# A nanobody against a Serratia RHS repeat protein

The target is an RHS repeat-associated core domain-containing protein from Serratia, possibly a single domain of it.

Target sequence: MGCYLTPDPIGLAGGENPYAYVKNPLAWIDPLGLVPCPFKFSNNFETKLKKHAQDIYETSRKLGVPVAKGDKEGMKNFILSIVNDGSNLANPKFPWNTIESTSAYVKGKAVVLVNNSTNEILTFLHKDRISSFLQEAIK

Starting nanobody, numbered sequentially like the target: EVQLQASGGGLVQAGGSLRLSCAASRSISSFPIMGWYRQAPGKQRELVASINRGGTLNYPDSVKGRFAISRDNAENTVYLQMNSLKPEDTAVYYCNTAEDPTEEFWGQGTQVTVSS

Computed backbone of the complex, before any changes:
Amino acid sequence: MGCYLTPDPIGLAGGENPYAYVKNPLAWIDPLGLVPCPFKFSNNFETKLKKHAQDIYETSRKLGVPVAKGDKEGMKNFILSIVNDGSNLANPKFPWNTIESTSAYVKGKAVVLVNNSTNEILTFLHKDRISSFLQEAIK
Amino acid sequence: EVQLQASGGGLVQAGGSLRLSCAASRSISSFPIMGWYRQAPGKQRELVASINRGGTLNYPDSVKGRFAISRDNAENTVYLQMNSLKPEDTAVYYCNTAEDPTEEFWGQGTQVTVSS
């Protein structure tokens, strides 16, 4: 696809997420007539939706945009609405697991993990049910 | 499942040093992140040090420069070297690891008491 991932410009390597200073990547970047790469769901993400459906219902309801039970497209659209808003990017203070270059997008109690190298949406989590390391990293 | 065994606590005078050890029931080379937390009576548990698989370290300002986390894959052990100890460092120290964003494992605590 004719797109680009946001690089780590100008010496921000060493753990800072390059998305941390780009609030709307689609509005800021067109250096070669390319667009930023879209976020994508993995092939097995349907299993992730089933596993985390209750968290998605609970967090979306608290945000006033409830997702109907069994509405898979609504769940995906809710998740996309979170990651497509760069103001939701939590700048992790340190890597908190094995996944290289992982970012967290946080809105209310919703936490969406993304692989920065591929823009792949990895999973959906409830903020109150995550490990102590991840809680510390996204404070 | 992972079983963690913390040891090395004790009583030490202010300014002294202790080294805590955390032995794991499985190879620590596979752990995404390991760390030490501490809890003093009446206080919330707080991060003291962490190390990830890539070797990135994290310390809160209260211990930075005085504490050092390290790991020894051959001994299957993570260490916390605590130098220049202060009475404020008195707490039960726990080691932990997380295998994914939601599943973590804790060792039993080891008491550290720093007298003035």

All structures and effects on binding described here are computed estimates, untested by experiment.

## The Ser131–Phe133 segment

The first variant is p.Glu104Lys. In the nanobody's CDR3, Glu104 lies against target Ser131 and Ser132 and hydrogen-bonds to the side chain and backbone of Ser132. Predicted binding is severely impaired. No reliable pose emerges, probably because lysine cannot accept the hydrogen bonds that a carboxylate can.

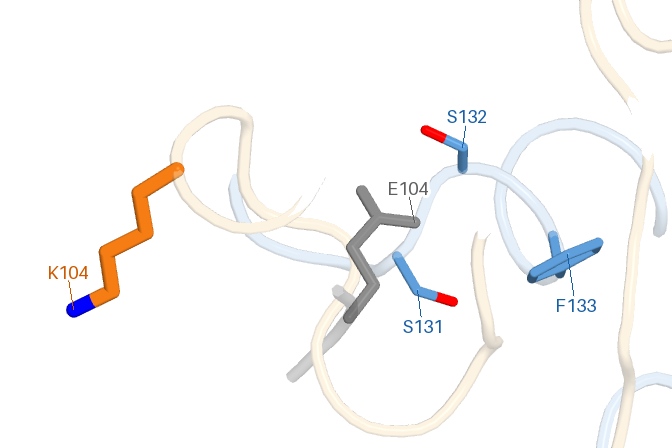
p.Glu104Lys laid onto the parent pose near target Ser131, Ser132 and Phe133, with the old side chain gray, the new one orange and target residues blue. The close-ups each come from a single predicted structure, whose polar contacts are dashed; the text follows the consensus of the predictions, so the two can differ.

Next, p.Ile33Phe is paired with p.Asn96Trp. Nanobody Ile33 (CDR1) and Asn96 (CDR3) both contact target Phe133, and Ile33 also reaches target Trp96. Modeled recognition is far poorer, again without a dependable pose. Two added aromatic rings may crowd Phe133, though neither can be blamed individually.

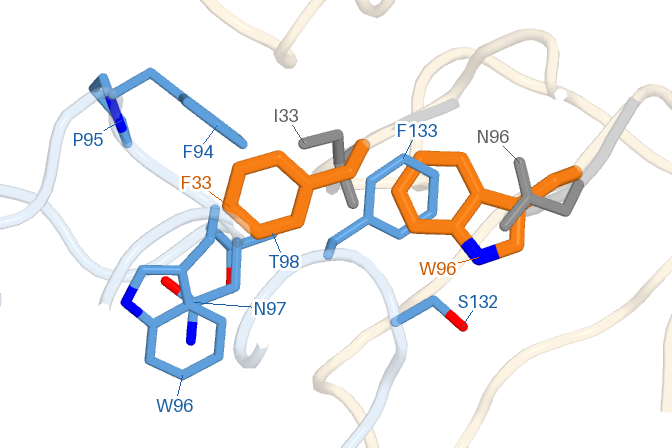
p.Ile33Phe and p.Asn96Trp laid onto the parent pose near target Trp96 and Phe133.

## The loop around target Asn97

The substitutions p.Pro32Thr and p.Asp100Ser replace a CDR1 proline resting on target Asn97 and a CDR3 aspartate that grazes target Ser131. They shift predicted binding favorably, and this variant becomes the parent sequence. Both positions keep their contacts, while in the framework Tyr37 gains a hydrogen bond to the backbone of target Phe133 and Leu47 meets its ring. The nanobody may seat better, but the credit cannot be divided.

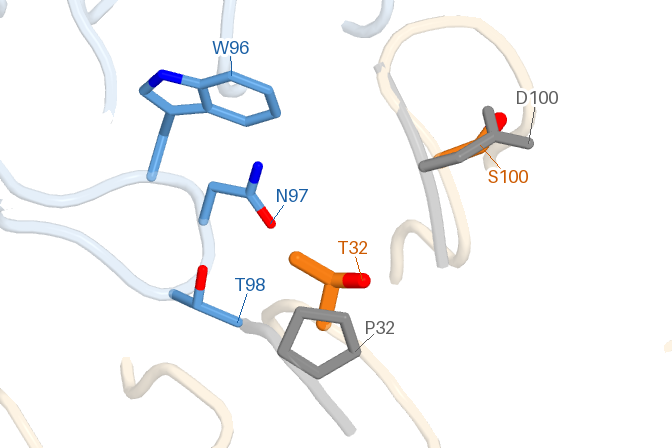
p.Pro32Thr and p.Asp100Ser, with target Trp96, Asn97 and Thr98.

The following variant combines p.Asn52Leu and p.Thr102Lys. Asn52, in CDR2, hydrogen-bonds to the backbone of target Pro95 and Asn97, and Thr102, in CDR3, touches target Arg129. The prediction places the pair far below the parent. Leu52 contacts target Pro95 and Trp96, Lys102 contacts target Leu125 and forms a salt bridge with target Asp55, and nanobody Arg53 bonds to target Asn97. These gains may not repay the lost backbone bonds, although either substitution could be responsible.

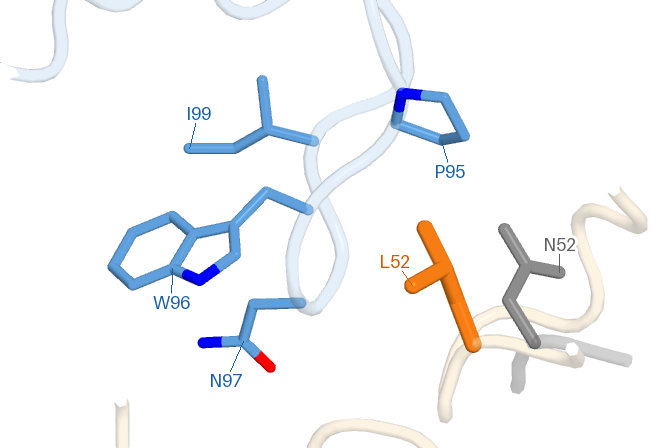
p.Asn52Leu beside target Pro95, Trp96 and Asn97.

## The CDR3 tip and its neighbors

Nanobody Pro101 sits against target Trp96, Leu113 and Leu125 and makes a main-chain hydrogen bond with target Ser131. With p.Pro101Met, computed binding is impaired. Methionine keeps all of this, adds another bond to Ser131 and reaches target Thr123 and Leu134. The contacts do not explain the loss; perhaps proline's ring holds CDR3 in a useful shape.

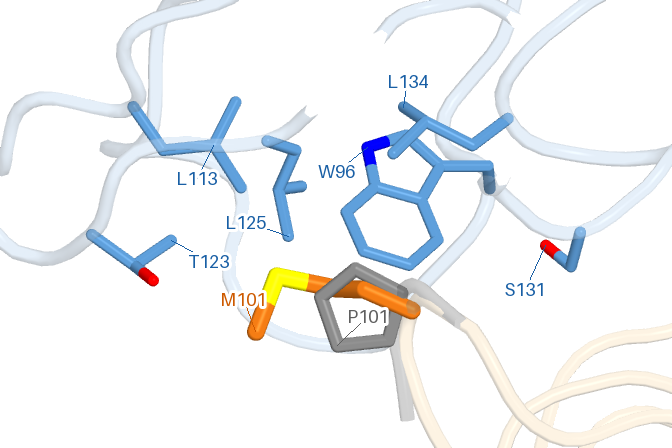
p.Pro101Met among target Trp96, Leu113, Thr123, Leu125 and Leu134.

In p.Ala98His, the residue replaced is a CDR3 alanine touching target Phe133. Recognition is predicted to be much poorer. Histidine still meets Phe133 and hydrogen-bonds to target Ser131, but nanobody Tyr37 loses its packing on target Ser132 and Phe133 and its bond to the Ser132 backbone. The larger side chain seems to wedge the framework away.

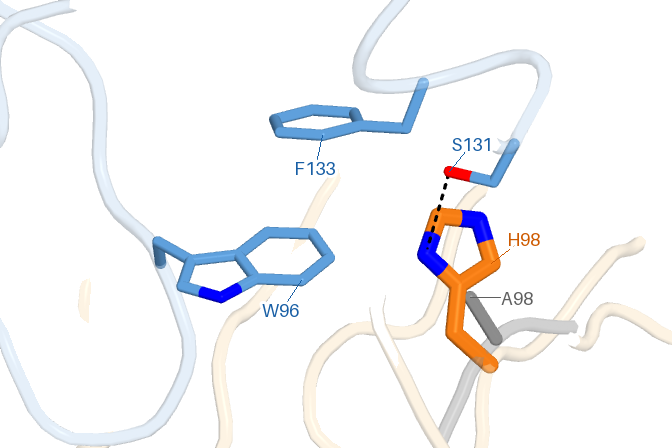
p.Ala98His beside target Ser131 and Phe133.

Then come p.Asn58Trp, at a CDR2 residue contacting target Phe94, and p.Pro101Arg, at the proline in the hydrophobic patch. Together they shift modeled binding very unfavorably. Trp58 only brushes target Pro95, while Arg101 retains just target Leu125 and loses the Ser131 bond. A charged side chain plausibly suits this patch poorly, but the pair does not isolate it.

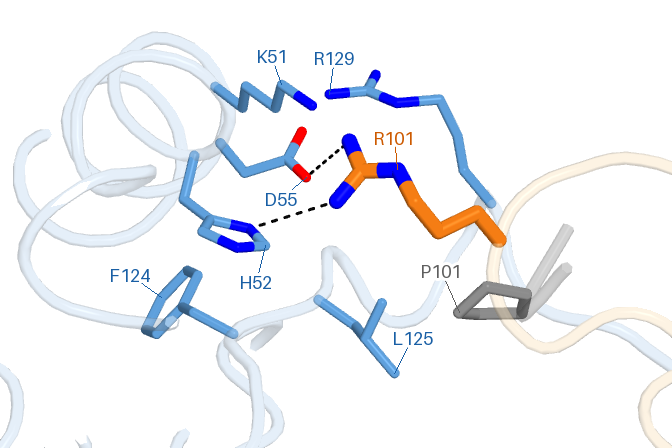
p.Pro101Arg near target Asp55, Leu125 and Arg129, with the earlier nanobody laid onto the new pose.

Another variant joins p.Ile33Phe to p.Glu104His, changing the isoleucine against target Trp96 and Phe133 and the glutamate bonded to target Ser132. It ranks far below the parent in the prediction and yields no trustworthy pose. Lost carboxylate bonds, crowding at position 33, or both could account for this.

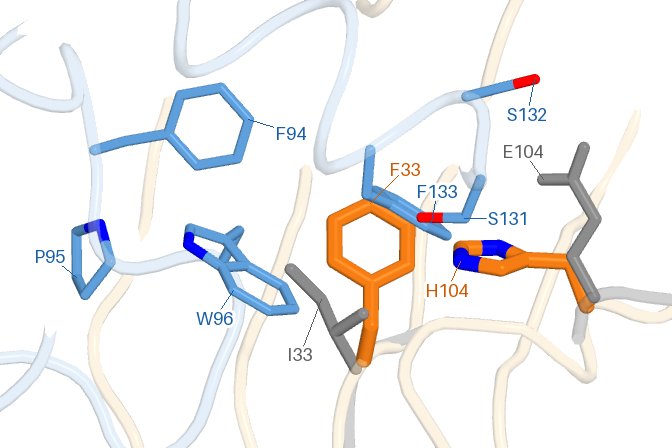
p.Glu104His and p.Ile33Phe laid onto the parent pose near target Trp96, Ser132 and Phe133.

With p.Pro101Thr, a small polar residue replaces the proline touching target Trp96, Leu113 and Leu125. Predicted binding is impaired. Threonine keeps the Ser131 bond and trades target Leu113 for Leu134. Since both threonine and methionine fall short, loss of the ring is a likelier cause than size alone.

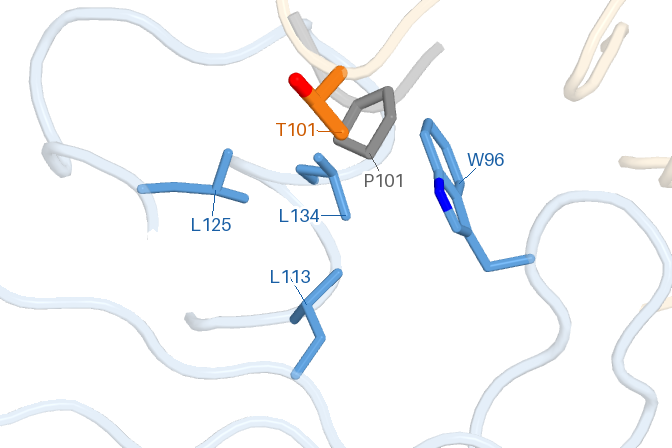
p.Pro101Thr among target Trp96, Leu113, Leu125 and Leu134.

The substitution p.Pro101Leu puts a branched hydrophobic residue into the same patch. Computed recognition is far poorer. Leucine keeps proline's partners and adds target Phe94 and Leu134, but nanobody Ile33 loses target Trp96, Thr56 loses target Pro95, and Asn52 loses its bond to target Asn97. Extra packing here apparently disturbs the fit along the target loop.

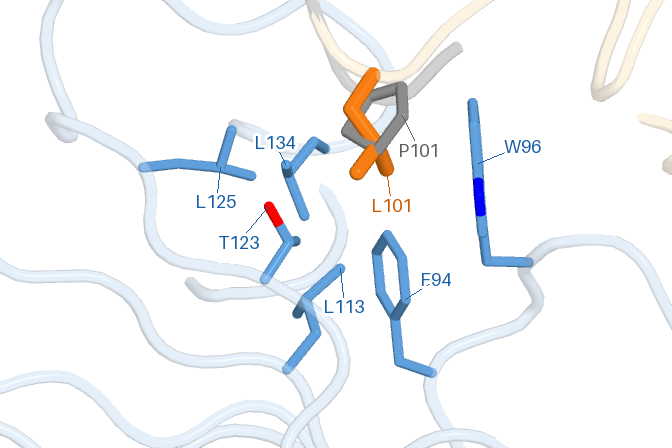
p.Pro101Leu among target Phe94, Trp96, Leu113, Leu125 and Leu134.

Next, p.Pro101Leu is combined with p.Thr32Tyr, which replaces the threonine on target Asn97. The expected shift in binding is unfavorable. Tyr32 contacts target Trp96 instead, Leu101 again reaches target Leu134, and the same Asn52 bond and Thr56 contact disappear. The loss is milder than with leucine alone, so tyrosine may partly compensate.

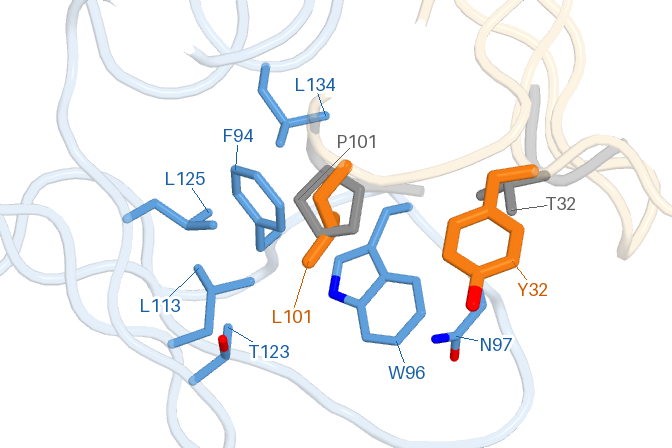
p.Pro101Leu and p.Thr32Tyr, with target Trp96, Asn97, Leu113 and Leu125.

## CDR2 along the Lys93–Thr98 loop

The pair p.Thr32Leu and p.Arg53Glu alters the contact with target Asn97 and a CDR2 arginine that only skims target Thr98. The prediction puts it about level with the parent, which is retained. Leu32 still meets Asn97, Glu53 packs against and hydrogen-bonds to Thr98, and nanobody Pro101 loses target Leu125. These positions may be tolerant, or their effects may cancel.

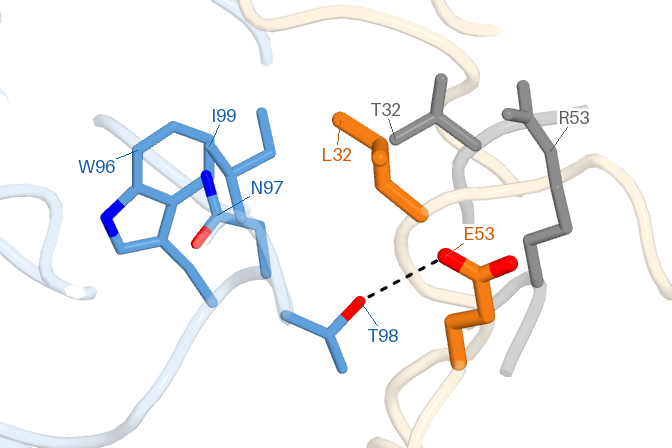
p.Thr32Leu and p.Arg53Glu beside target Asn97 and Thr98.

Now p.Asn52Leu, at the residue bonded to the target loop's backbone, accompanies p.Ser100His, at a serine in marginal contact with target Ser131. Modeled binding is impaired. Leu52 lies against target Pro95, Trp96 and Asn97 without hydrogen bonds, and His100 remains marginal. Nanobody Leu47 loses target Glu136, and Pro101 loses target Trp96. Both Leu52 variants are consistent with a need for polarity here, though neither isolates it.

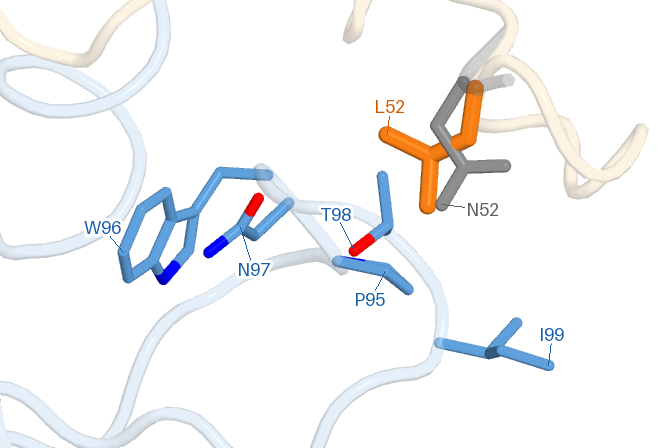
p.Asn52Leu alongside target Pro95, Trp96 and Asn97.

On its own, p.Asn58Trp replaces the asparagine touching target Phe94. Predicted recognition is better, and this becomes the parent sequence. Tryptophan keeps Phe94 and hydrogen-bonds to the backbone of target Lys93. Nanobody Ile33 also reaches Phe94, and Tyr37 and Asn96 bond to target Ser132, although Pro101 loses target Leu125. The broad indole probably covers this loop edge better, which points to Arg101 as the problem in the earlier pairing.

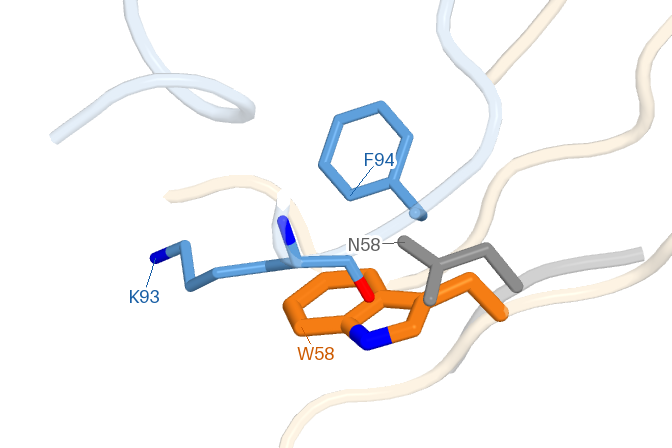
p.Asn58Trp beside target Lys93 and Phe94.

## Around Phe133 and the adjoining loop

The reversion p.Trp58Asn removes the indole from target Lys93 and Phe94, while p.Ala98Pro changes the alanine on target Phe133. Computed binding shifts very unfavorably. Asn58 keeps only Phe94. Pro98 still touches Phe133 and Pro101 gains a bond to target Ser131, but nanobody Leu47 and Ser50 lose Phe133, and Tyr37 loses a bond to target Ser132. Beyond undoing the tryptophan's gain, the variant may suffer because proline, like histidine, fits poorly at position 98.

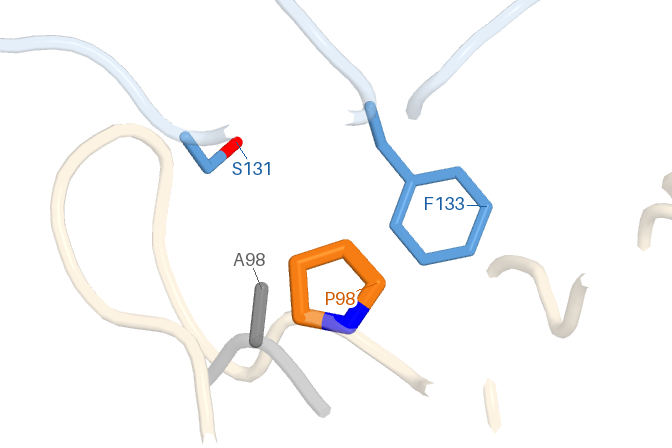
p.Ala98Pro beside target Ser131 and Phe133.

The substitution p.Ile33Val trims one carbon from a side chain now touching target Phe94, Trp96 and Phe133. It is predicted to fall below the parent. Valine reaches only Phe133, and nanobody Tyr37 and Asn96 lose their bonds to target Ser132. Isoleucine's length seems to help it bridge the target's loop and helix.

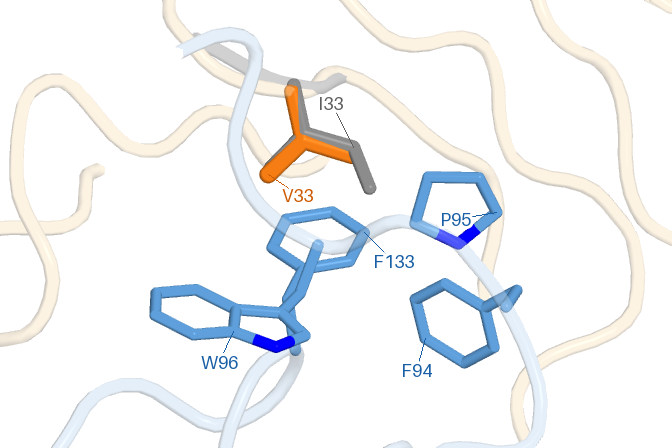
p.Ile33Val near target Phe94, Trp96 and Phe133.

Taken alone, p.Ser100His enlarges the serine at the fringe of target Ser131. Expected binding is impaired. Histidine hardly touches the target either, and nanobody Thr32 gains contact with target Thr98, so the contacts offer no explanation. This substitution may therefore account for some or all of the loss in its earlier pairing with Leu52.

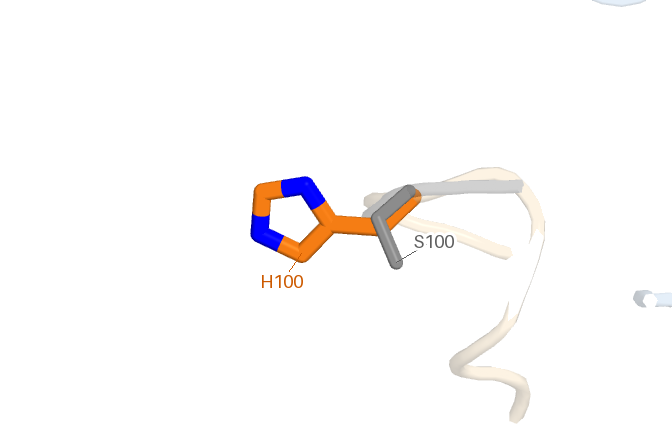
p.Ser100His, with no target residue close enough to be drawn.

The variant with p.Asn52His and p.Thr97Ala changes the asparagine now bonded to the backbone of target Pro95 and a CDR3 threonine that grazes target Phe133. Modeled recognition is better, and both substitutions are kept. His52 rests on Pro95 and bonds to the backbone of target Asn97, Ala97 remains peripheral, and nanobody Thr32 bonds to target Thr98. Meanwhile Ile33 loses target Trp96, and Tyr37 and Asn96 lose bonds to target Ser132. Histidine may help by offering both packing and hydrogen bonding, but alanine could also contribute.

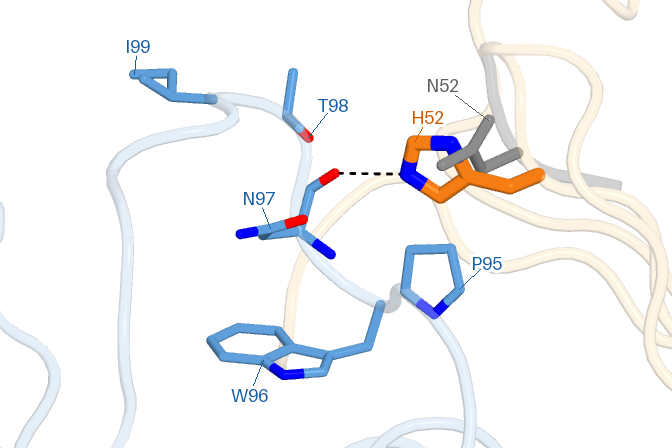
p.Asn52His beside target Pro95, Trp96 and Asn97.

## The interface as a whole

That last variant is the best overall, with a confidently modeled interface and predicted binding far better than at the start. It carries p.Pro32Thr, p.Asn52His, p.Asn58Trp, p.Thr97Ala and p.Asp100Ser.

Final nanobody: EVQLQASGGGLVQAGGSLRLSCAASRSISSFTIMGWYRQAPGKQRELVASIHRGGTLWYPDSVKGRFAISRDNAENTVYLQMNSLKPEDTAVYYCNAAESPTEEFWGQGTQVTVSS

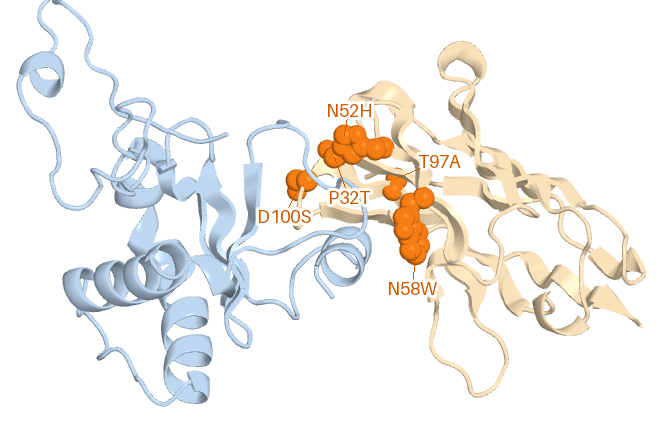
The final complex, with the target pale blue, the nanobody pale orange and side chains that differ from the start as orange spheres.

The predictions favor a close fit around target Phe133, supplied by nanobody Ile33, Tyr37, Leu47, Ser50, Asn96 and a small Ala98. They favor the carboxylate of Glu104 at target Ser132, and Pro101 against target Leu113, with its main chain bonded to target Ser131. Along the target's Lys93–Thr98 loop, they favor a large aromatic at nanobody position 58 and, less certainly, a polar residue at 52 that can bond to the backbone. Nanobody positions 32 and 53 appear more permissive.

The changes to avoid in the nanobody, by these predictions, are reversing the charge at 104, replacing Pro101, shortening Ile33, placing histidine at 98 or 100, and probably crowding target Phe133 with aromatics. Extra contacts at one position often come at the expense of the surrounding fit.